Client: The site includes a serine set between an aspartate and an isoleucine, the motif where carrier proteins attach their phosphopantetheine arm. My target is a phosphopantetheine-binding protein from Streptomyces, possibly just one domain of it.

Target: MPPLTYGQVTRAVLDAITAVLPTADVSGVTPHSKWCELEADSIDRVEILCKTAELLDLPAPDARLEGVPTVGALIQGVMASHAHPPACPGSDTFWTTQPGEQT

Starting minibinder, 94 residues: SRRAFEERLERAERLMRVILSWPVRYRRAVEERLRNDPGLSREEAARLERGLAEVSESAERLIGIHFEELARRFPGRAGPEFPEVLRRAARAAA

Backbone model:
């Protein structure tokens, strides 16, 4: 399976924002947009993180990502978490980091 | 207000069901792998157990963040209600 792209993660995050904050204008959201500007409290941010992971079929998100200040920081954090996933119970080649070799 | 708290509590319960489903699904997969592959090495079994621990820890952390925010916003209300919310969510996620 191919690795997650920046575009895939961005779309998932924007869709998650739409699902959790239906009055938010996602057309104006940029990587620099702050959660406070979107009026997303910590409950909203947990929901957005969880929905993002669900949309990307990830096993579990890094809980520290609730605390990042901007939409772009969340996108980057999801990208980084995908690079170092938990062990997969089945085939694990998709989750293997490739720094010149497997894991 | 009471209505605001009740809406947030319902939202919390739905979210807890999602979060608690992660370790449930992962544990099921680990148990199936161990049952179906009795020759699995000790090292491979340890990796699966670490993965389950990591998934469970992430779930616990997110539940804790959510509860702390509810307790902050609704002092005296969230503490008594949250254990039953978690119990219902855990049952539904199983």
């Amino acid at each position: 399976m191919p690795p997650l792209t920046y575009g895939q993660v961005t779309r998932a995050v924007l869709d998650a924002i739409t699902a959790v904050l239906p009055t938010a204008d996602v057309s104006g959201v940029t990587p620099h947009s702050k959660w406070c500007e979107l009026e997303a409290d910590s409950i909203d941010r947990v929901e957005i993180l969880c929905k993002t992971a669900e949309l990307l079929d990830l096993p579990a998100p890094d809980a520290r990502l609730e605390g990042v200040p901007t939409v772009g920081a969340l996108i980057q954090g999801v990208m980084a978490s995908h690079a170092h996933p938990p062990a997969c119970p089945g085939s694990d080649t998709f989750w293997t980091t490739q720094p010149g070799e497997q894991t | 207000s009471r209505r605001a708290f009740e809406e947030r509590l319902e939202r919390a319960e739905r979210l807890m069901r999602v979060i608690l489903s992660w370790p449930v699904r992962y544990r099921r997969a680990v148990e199936e792998r161990l049952r179906n592959d009795p020759g699995l090495s000790r090292e491979e079994a340890a990796r699966l157990e670490r993965g389950l621990a990591e998934v469970s820890e992430s779930a616990e952390r997110l539940i804790g963040i959510h509860f702390e925010e509810l307790a902050r916003r609704f002092p005296g209300r969230a503490g008594p209600e949250f254990p039953e919310v978690l119990r219902r969510a855990a049952r539904a996620a199983a």

How does the binder sit?

Consultant: Its first two helices cover the target helix bearing that serine, Ser42, and reach a neighbouring stretch around Pro61 and a loop around Pro89. All structures and binding changes here are computed predictions, with no measurement behind them. Each variant is compared with the current lead, initially your starting design.

Client: What does mutating the binder's Arg47 to Lys do?

Consultant: Predicted affinity is about the same. Either side chain on the second helix only grazes the target's Ala87, and the positive charge is kept.

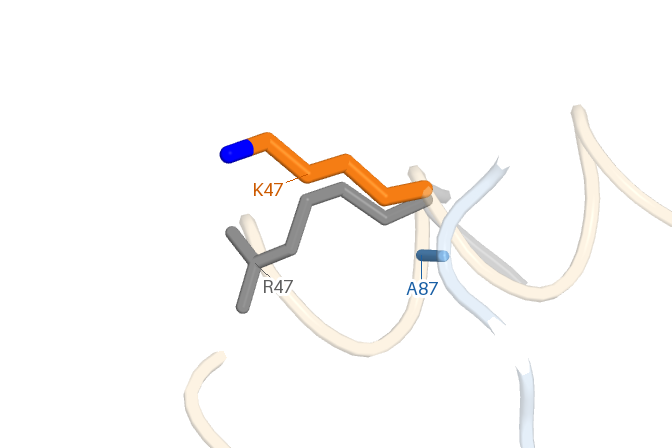
Arg47 to Lys near target Ala87, with the old binder overlaid on the new pose; close-ups show old side chains in gray, new ones in orange and target residues in blue. Only one of the repeated predictions is pictured each time, with dashes for its possible hydrogen bonds; the discussion ignores those that don't recur across predictions.

Client: And Glu69 to Leu, on the same helix?

Consultant: There is no real change in predicted affinity. Leucine gives up a hydrogen bond to the target's Ser42 but still rests against Ser42 and Ile43, so that bond appears dispensable.

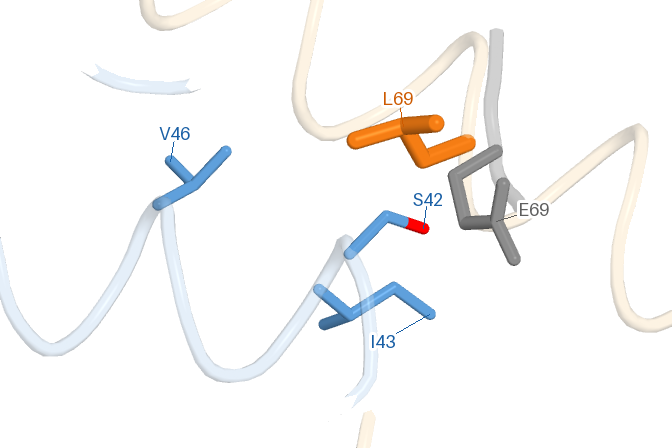
Glu69 to Leu, with target Ser42, Ile43 and Val46.

Client: How about Arg61 to Tyr?

Consultant: Predicted affinity is lower. Arginine lies against the target's Ala63 from the second helix, while the tyrosine variant has no reliable placement. A rigid ring may fit there less easily than a flexible chain.

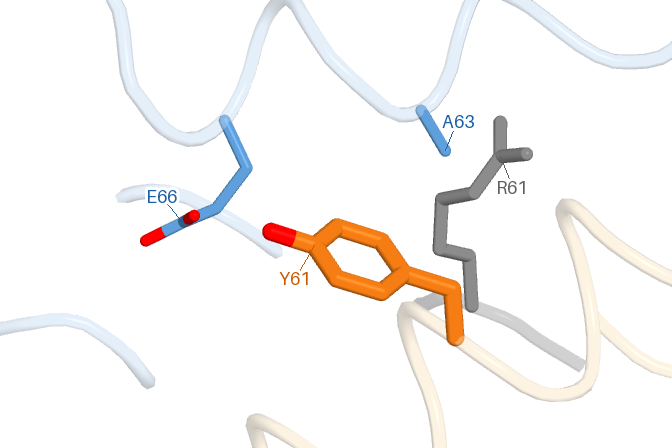
Arg61 to Tyr, with target Ala63 and Glu66.

Client: Next door, Leu62 to Gln?

Consultant: That gives much lower predicted affinity. Leucine nestles against the target's Val46 and Ala63, and with glutamine the binding arrangement becomes uncertain. A polar amide probably suits this nonpolar patch poorly.

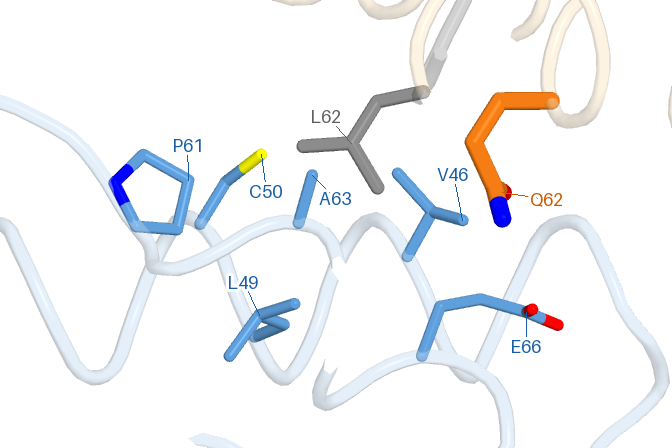
Leu62 to Gln, with target Val46, Pro61 and Ala63.

Client: What about Ile65 to Ala, one turn further along?

Consultant: Predicted affinity is far lower. Isoleucine leans on the target's Glu66, and alanine is probably too short to fill that space. The complex no longer has a dependable geometry.

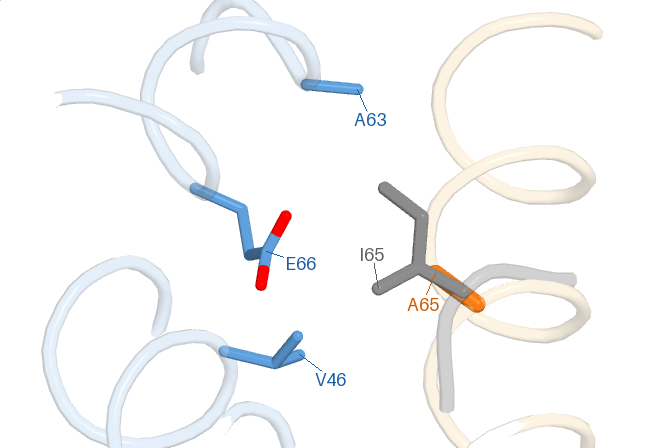
Ile65 to Ala, with target Val46, Ala63 and Glu66.

Client: And Ile65 to Val?

Consultant: Predicted affinity is lower, though less so than with alanine. Valine keeps the contact with the target's Glu66 and also touches Val46, so the contacts alone do not explain the loss. Isoleucine's extra carbon may give a snugger fit.

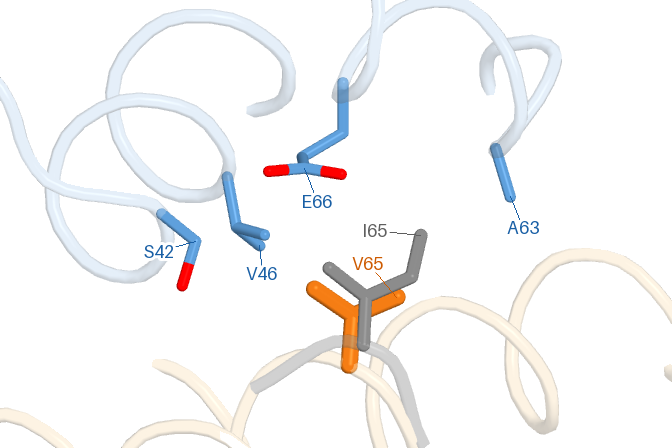
Ile65 to Val, with target Val46, Ala63 and Glu66.

Client: On the first helix, what does Arg11 to Met do?

Consultant: It leaves predicted affinity much lower. Arginine forms salt bridges with the target's Asp44 and Glu47. Methionine is long but cannot pair with those acids, and its variant cannot be positioned with confidence.

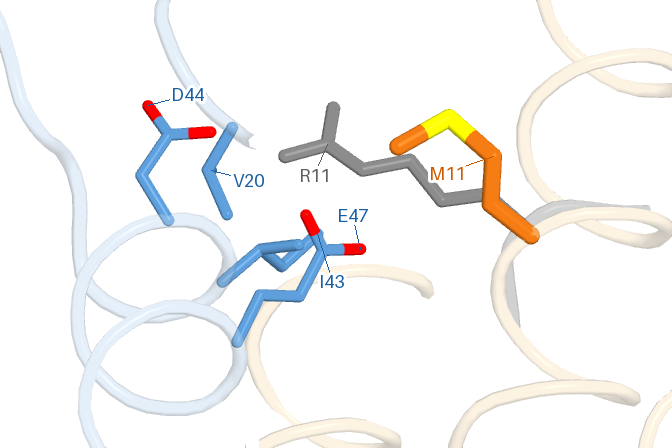
Arg11 to Met, with target Ile43, Asp44 and Glu47.

Client: How does Ile65 to Glu fare?

Consultant: Far lower predicted affinity results, with no trustworthy pose. The mutation replaces a hydrocarbon with an acid beside the target's acidic Glu66, so repulsion may add to the lost packing.

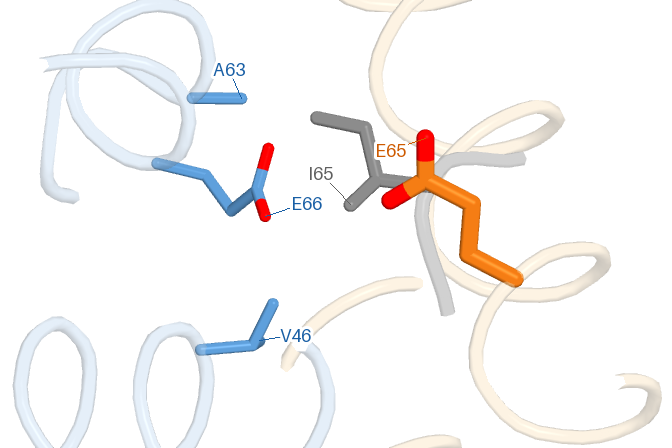
Ile65 to Glu, with target Val46, Ala63 and Glu66.

Client: And Arg11 to Leu?

Consultant: Predicted affinity is lower, by less than with methionine. The placement is again uncertain, leaving that difference unexplained. Neither replacement offers the target's Asp44 and Glu47 a positive charge, which is probably what they need.

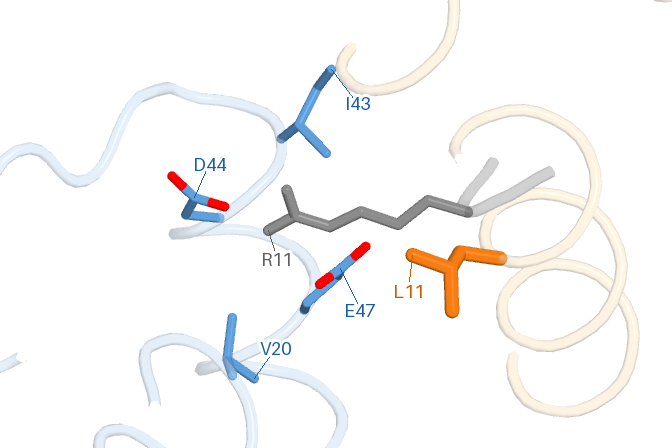
Arg11 to Leu, with target Ile43, Asp44 and Glu47.

Client: What happens with Leu62 to Lys?

Consultant: Predicted affinity ends up much lower, and the binder has no settled position. Lysine would bring a charge to the target's Val46 and Ala63, where shedding its water is likely costly.

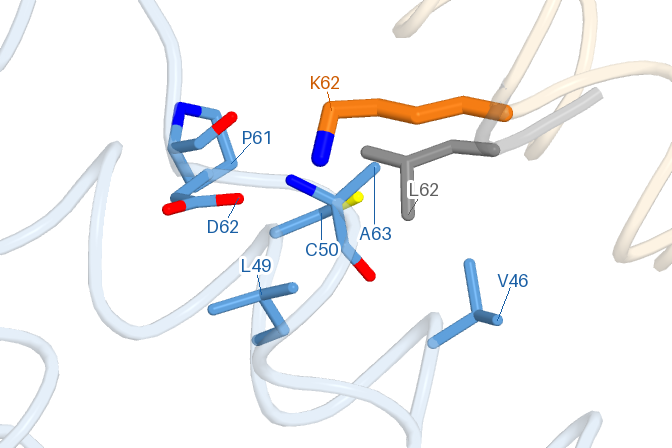
Leu62 to Lys, overlaid on the earlier design's pose, with target Val46, Pro61 and Ala63.

Client: Glu54 to Asp, on the binder's second helix?

Consultant: Predicted affinity is essentially unchanged. Glutamate only brushes the target's Pro86 and Ala87, and the shorter aspartate makes no lasting contact. The binder's Trp22 gains a hydrogen bond to the backbone of target Pro59, without a net benefit.

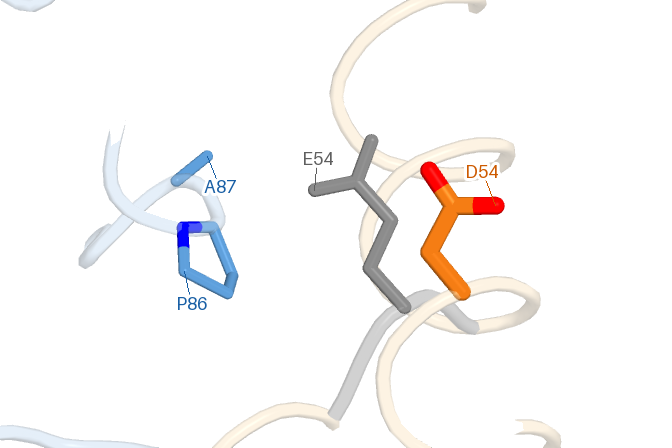
Glu54 to Asp, with target Pro86 and Ala87.

Client: What about Leu62 to Val?

Consultant: Here predicted affinity is far lower, and the pose is unreliable. Valine is nonpolar but shorter, and branches nearer the backbone. Taken with glutamine and lysine, this suggests the target's Val46 and Ala63 need leucine's shape as well as its hydrophobicity.

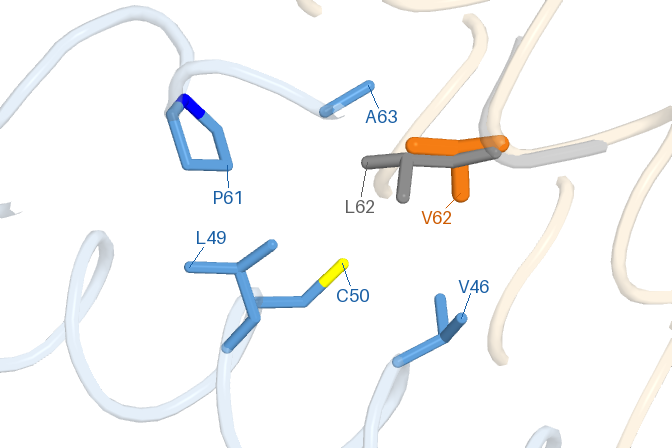
Leu62 to Val, with target Val46, Pro61 and Ala63.

Client: And Arg73 to Asp, near the end of that helix?

Consultant: Predicted affinity is much lower. Arginine makes a salt bridge with the target's Asp41, and reversing the charge probably turns attraction into repulsion. No convincing arrangement emerges for this variant.

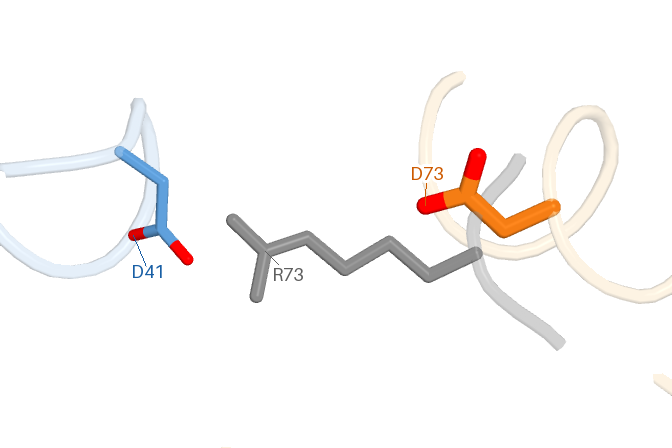
Arg73 to Asp, with target Asp41.

Client: On the first helix, what does Trp22 to Phe do?

Consultant: Predicted affinity is much higher, and this variant becomes the current lead. Tryptophan touches the target's Cys50, Ala60 and Pro61. Phenylalanine keeps those and adds Ala53, Glu54 and Pro59, while the binder's Tyr26 also reaches Pro59. The smaller ring seems to settle better between the target's helix and loop, although the binder's Arg8 and Arg11 lose some packing.

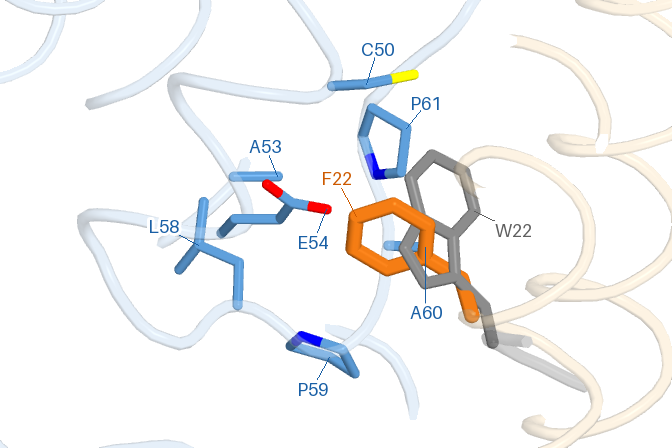
Trp22 to Phe, with target Cys50, Ala53, Glu54, Pro59, Ala60 and Pro61.

Client: With Phe22 in place, how about Arg8 to Gln?

Consultant: Predicted affinity is higher, so the current lead now carries both mutations. This first-helix arginine has a salt bridge to the target's Asp41, whereas glutamine merely skims Ile43. The binder's Arg11 now packs against Ile43, perhaps because it has more room. The lost bridge may be redundant, since the binder's Arg73 also pairs with Asp41.

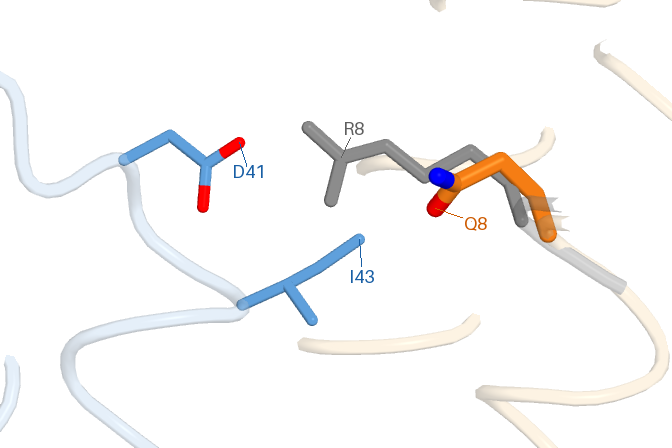
Arg8 to Gln, with target Asp41 and Ile43.

Client: What of Val85 to Ile, on the third helix?

Consultant: Predicted affinity holds about level, so the current lead stays. Neither residue has a persistent contact with the target, and the extra carbon seems to have nothing there to engage.

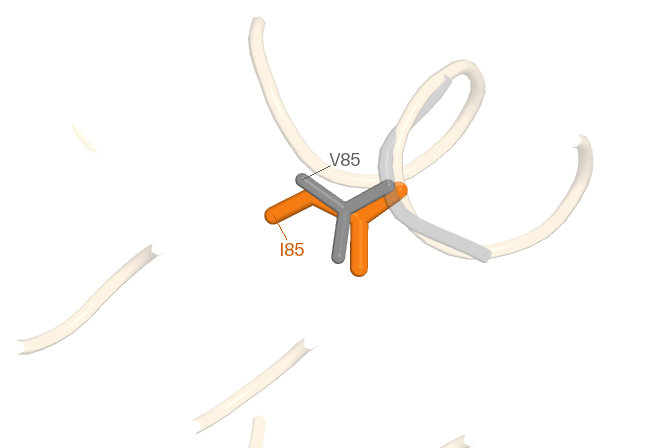
Val85 to Ile, with no target residue close enough to draw.

Client: Gly79 to Glu, on that helix too?

Consultant: It makes little difference to predicted affinity. Like glycine, glutamate stays clear of the target, so its charge finds no partner there.

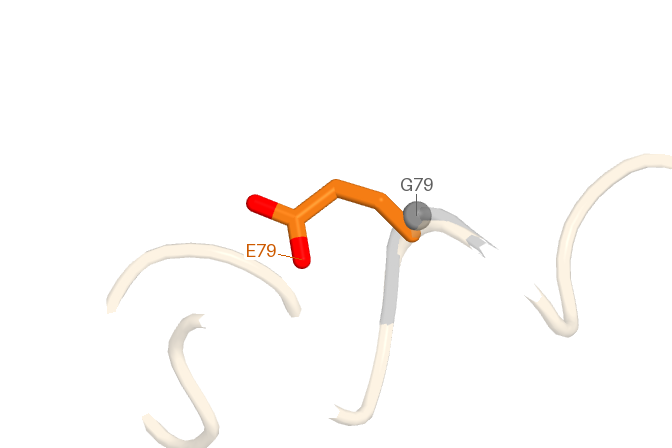
Gly79 to Glu, with no target residue near enough to show.

Client: And Glu81 to Tyr?

Consultant: Predicted affinity is similar. Neither side chain engages the target from this third-helix position. The binder's Ala29 and Arg33 lose packing on the target's Phe94 and Pro89, respectively, with no evident cost.

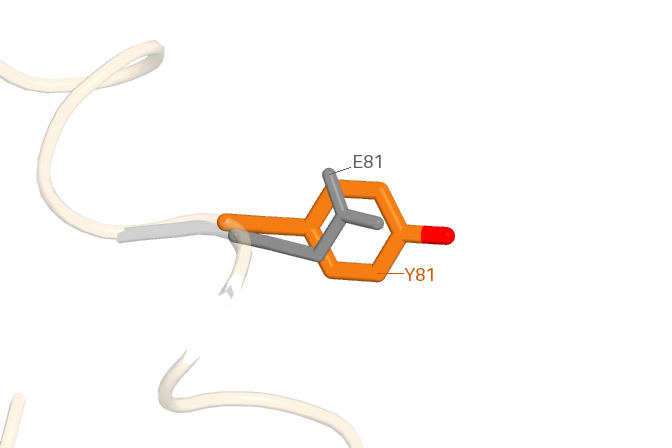
Glu81 to Tyr, with no target residue within drawing range.

Client: What does Ser58 to Phe do, on the second helix?

Consultant: Predicted affinity stays about where it is. Serine's hydrogen bond to the backbone of target Pro61 gives way to ring contacts with Asp62 and Ala63, and the binder's Phe22 loses touch with target Cys50. The gains and losses may cancel, and the mutation is not kept.

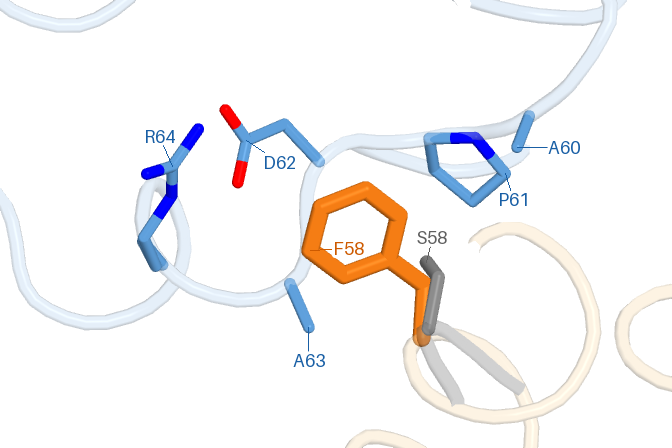
Ser58 to Phe, with target Pro61, Asp62 and Ala63.

Client: Which design is best overall?

Consultant: The one with Trp22 to Phe and Arg8 to Gln. Its predicted affinity is far higher than the starting design's, and its interface is modelled with confidence.

Final sequence: SRRAFEEQLERAERLMRVILSFPVRYRRAVEERLRNDPGLSREEAARLERGLAEVSESAERLIGIHFEELARRFPGRAGPEFPEVLRRAARAAA

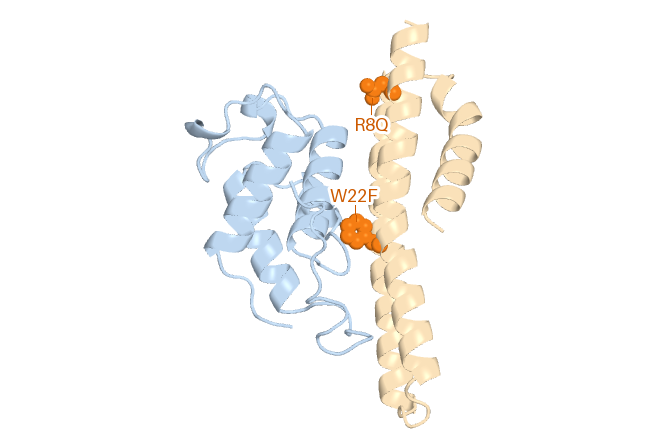
The final complex, with the target in pale blue, the binder in pale orange and the mutated side chains, Gln8 and Phe22, as orange spheres.

Client: So what does this target want from a binder?

Consultant: The predictions favor well-fitted nonpolar side chains, with positive charges facing the target's acids. That means phenylalanine at binder position 22, against target Cys50, Ala53 and Pro61; leucine at 62, against Val46 and Ala63; and isoleucine at 65, against Val46 and Glu66. Arginine is favored at 11 for Asp44 and Glu47, and at 73 for Asp41. At 8, glutamine is preferred to arginine, so a salt bridge is not always worth keeping. The binder's Tyr26, Ala29 and Arg33 meet the target's Pro89 loop, but their importance is untested.

The mutations tried at binder positions 47, 54, 58, 69, 79, 81 and 85 are roughly neutral. The predictions argue against smaller, polar or charged residues at 62 and 65, nonpolar replacements at 11, an acid at 73, tyrosine at 61 and the bulkier tryptophan at 22.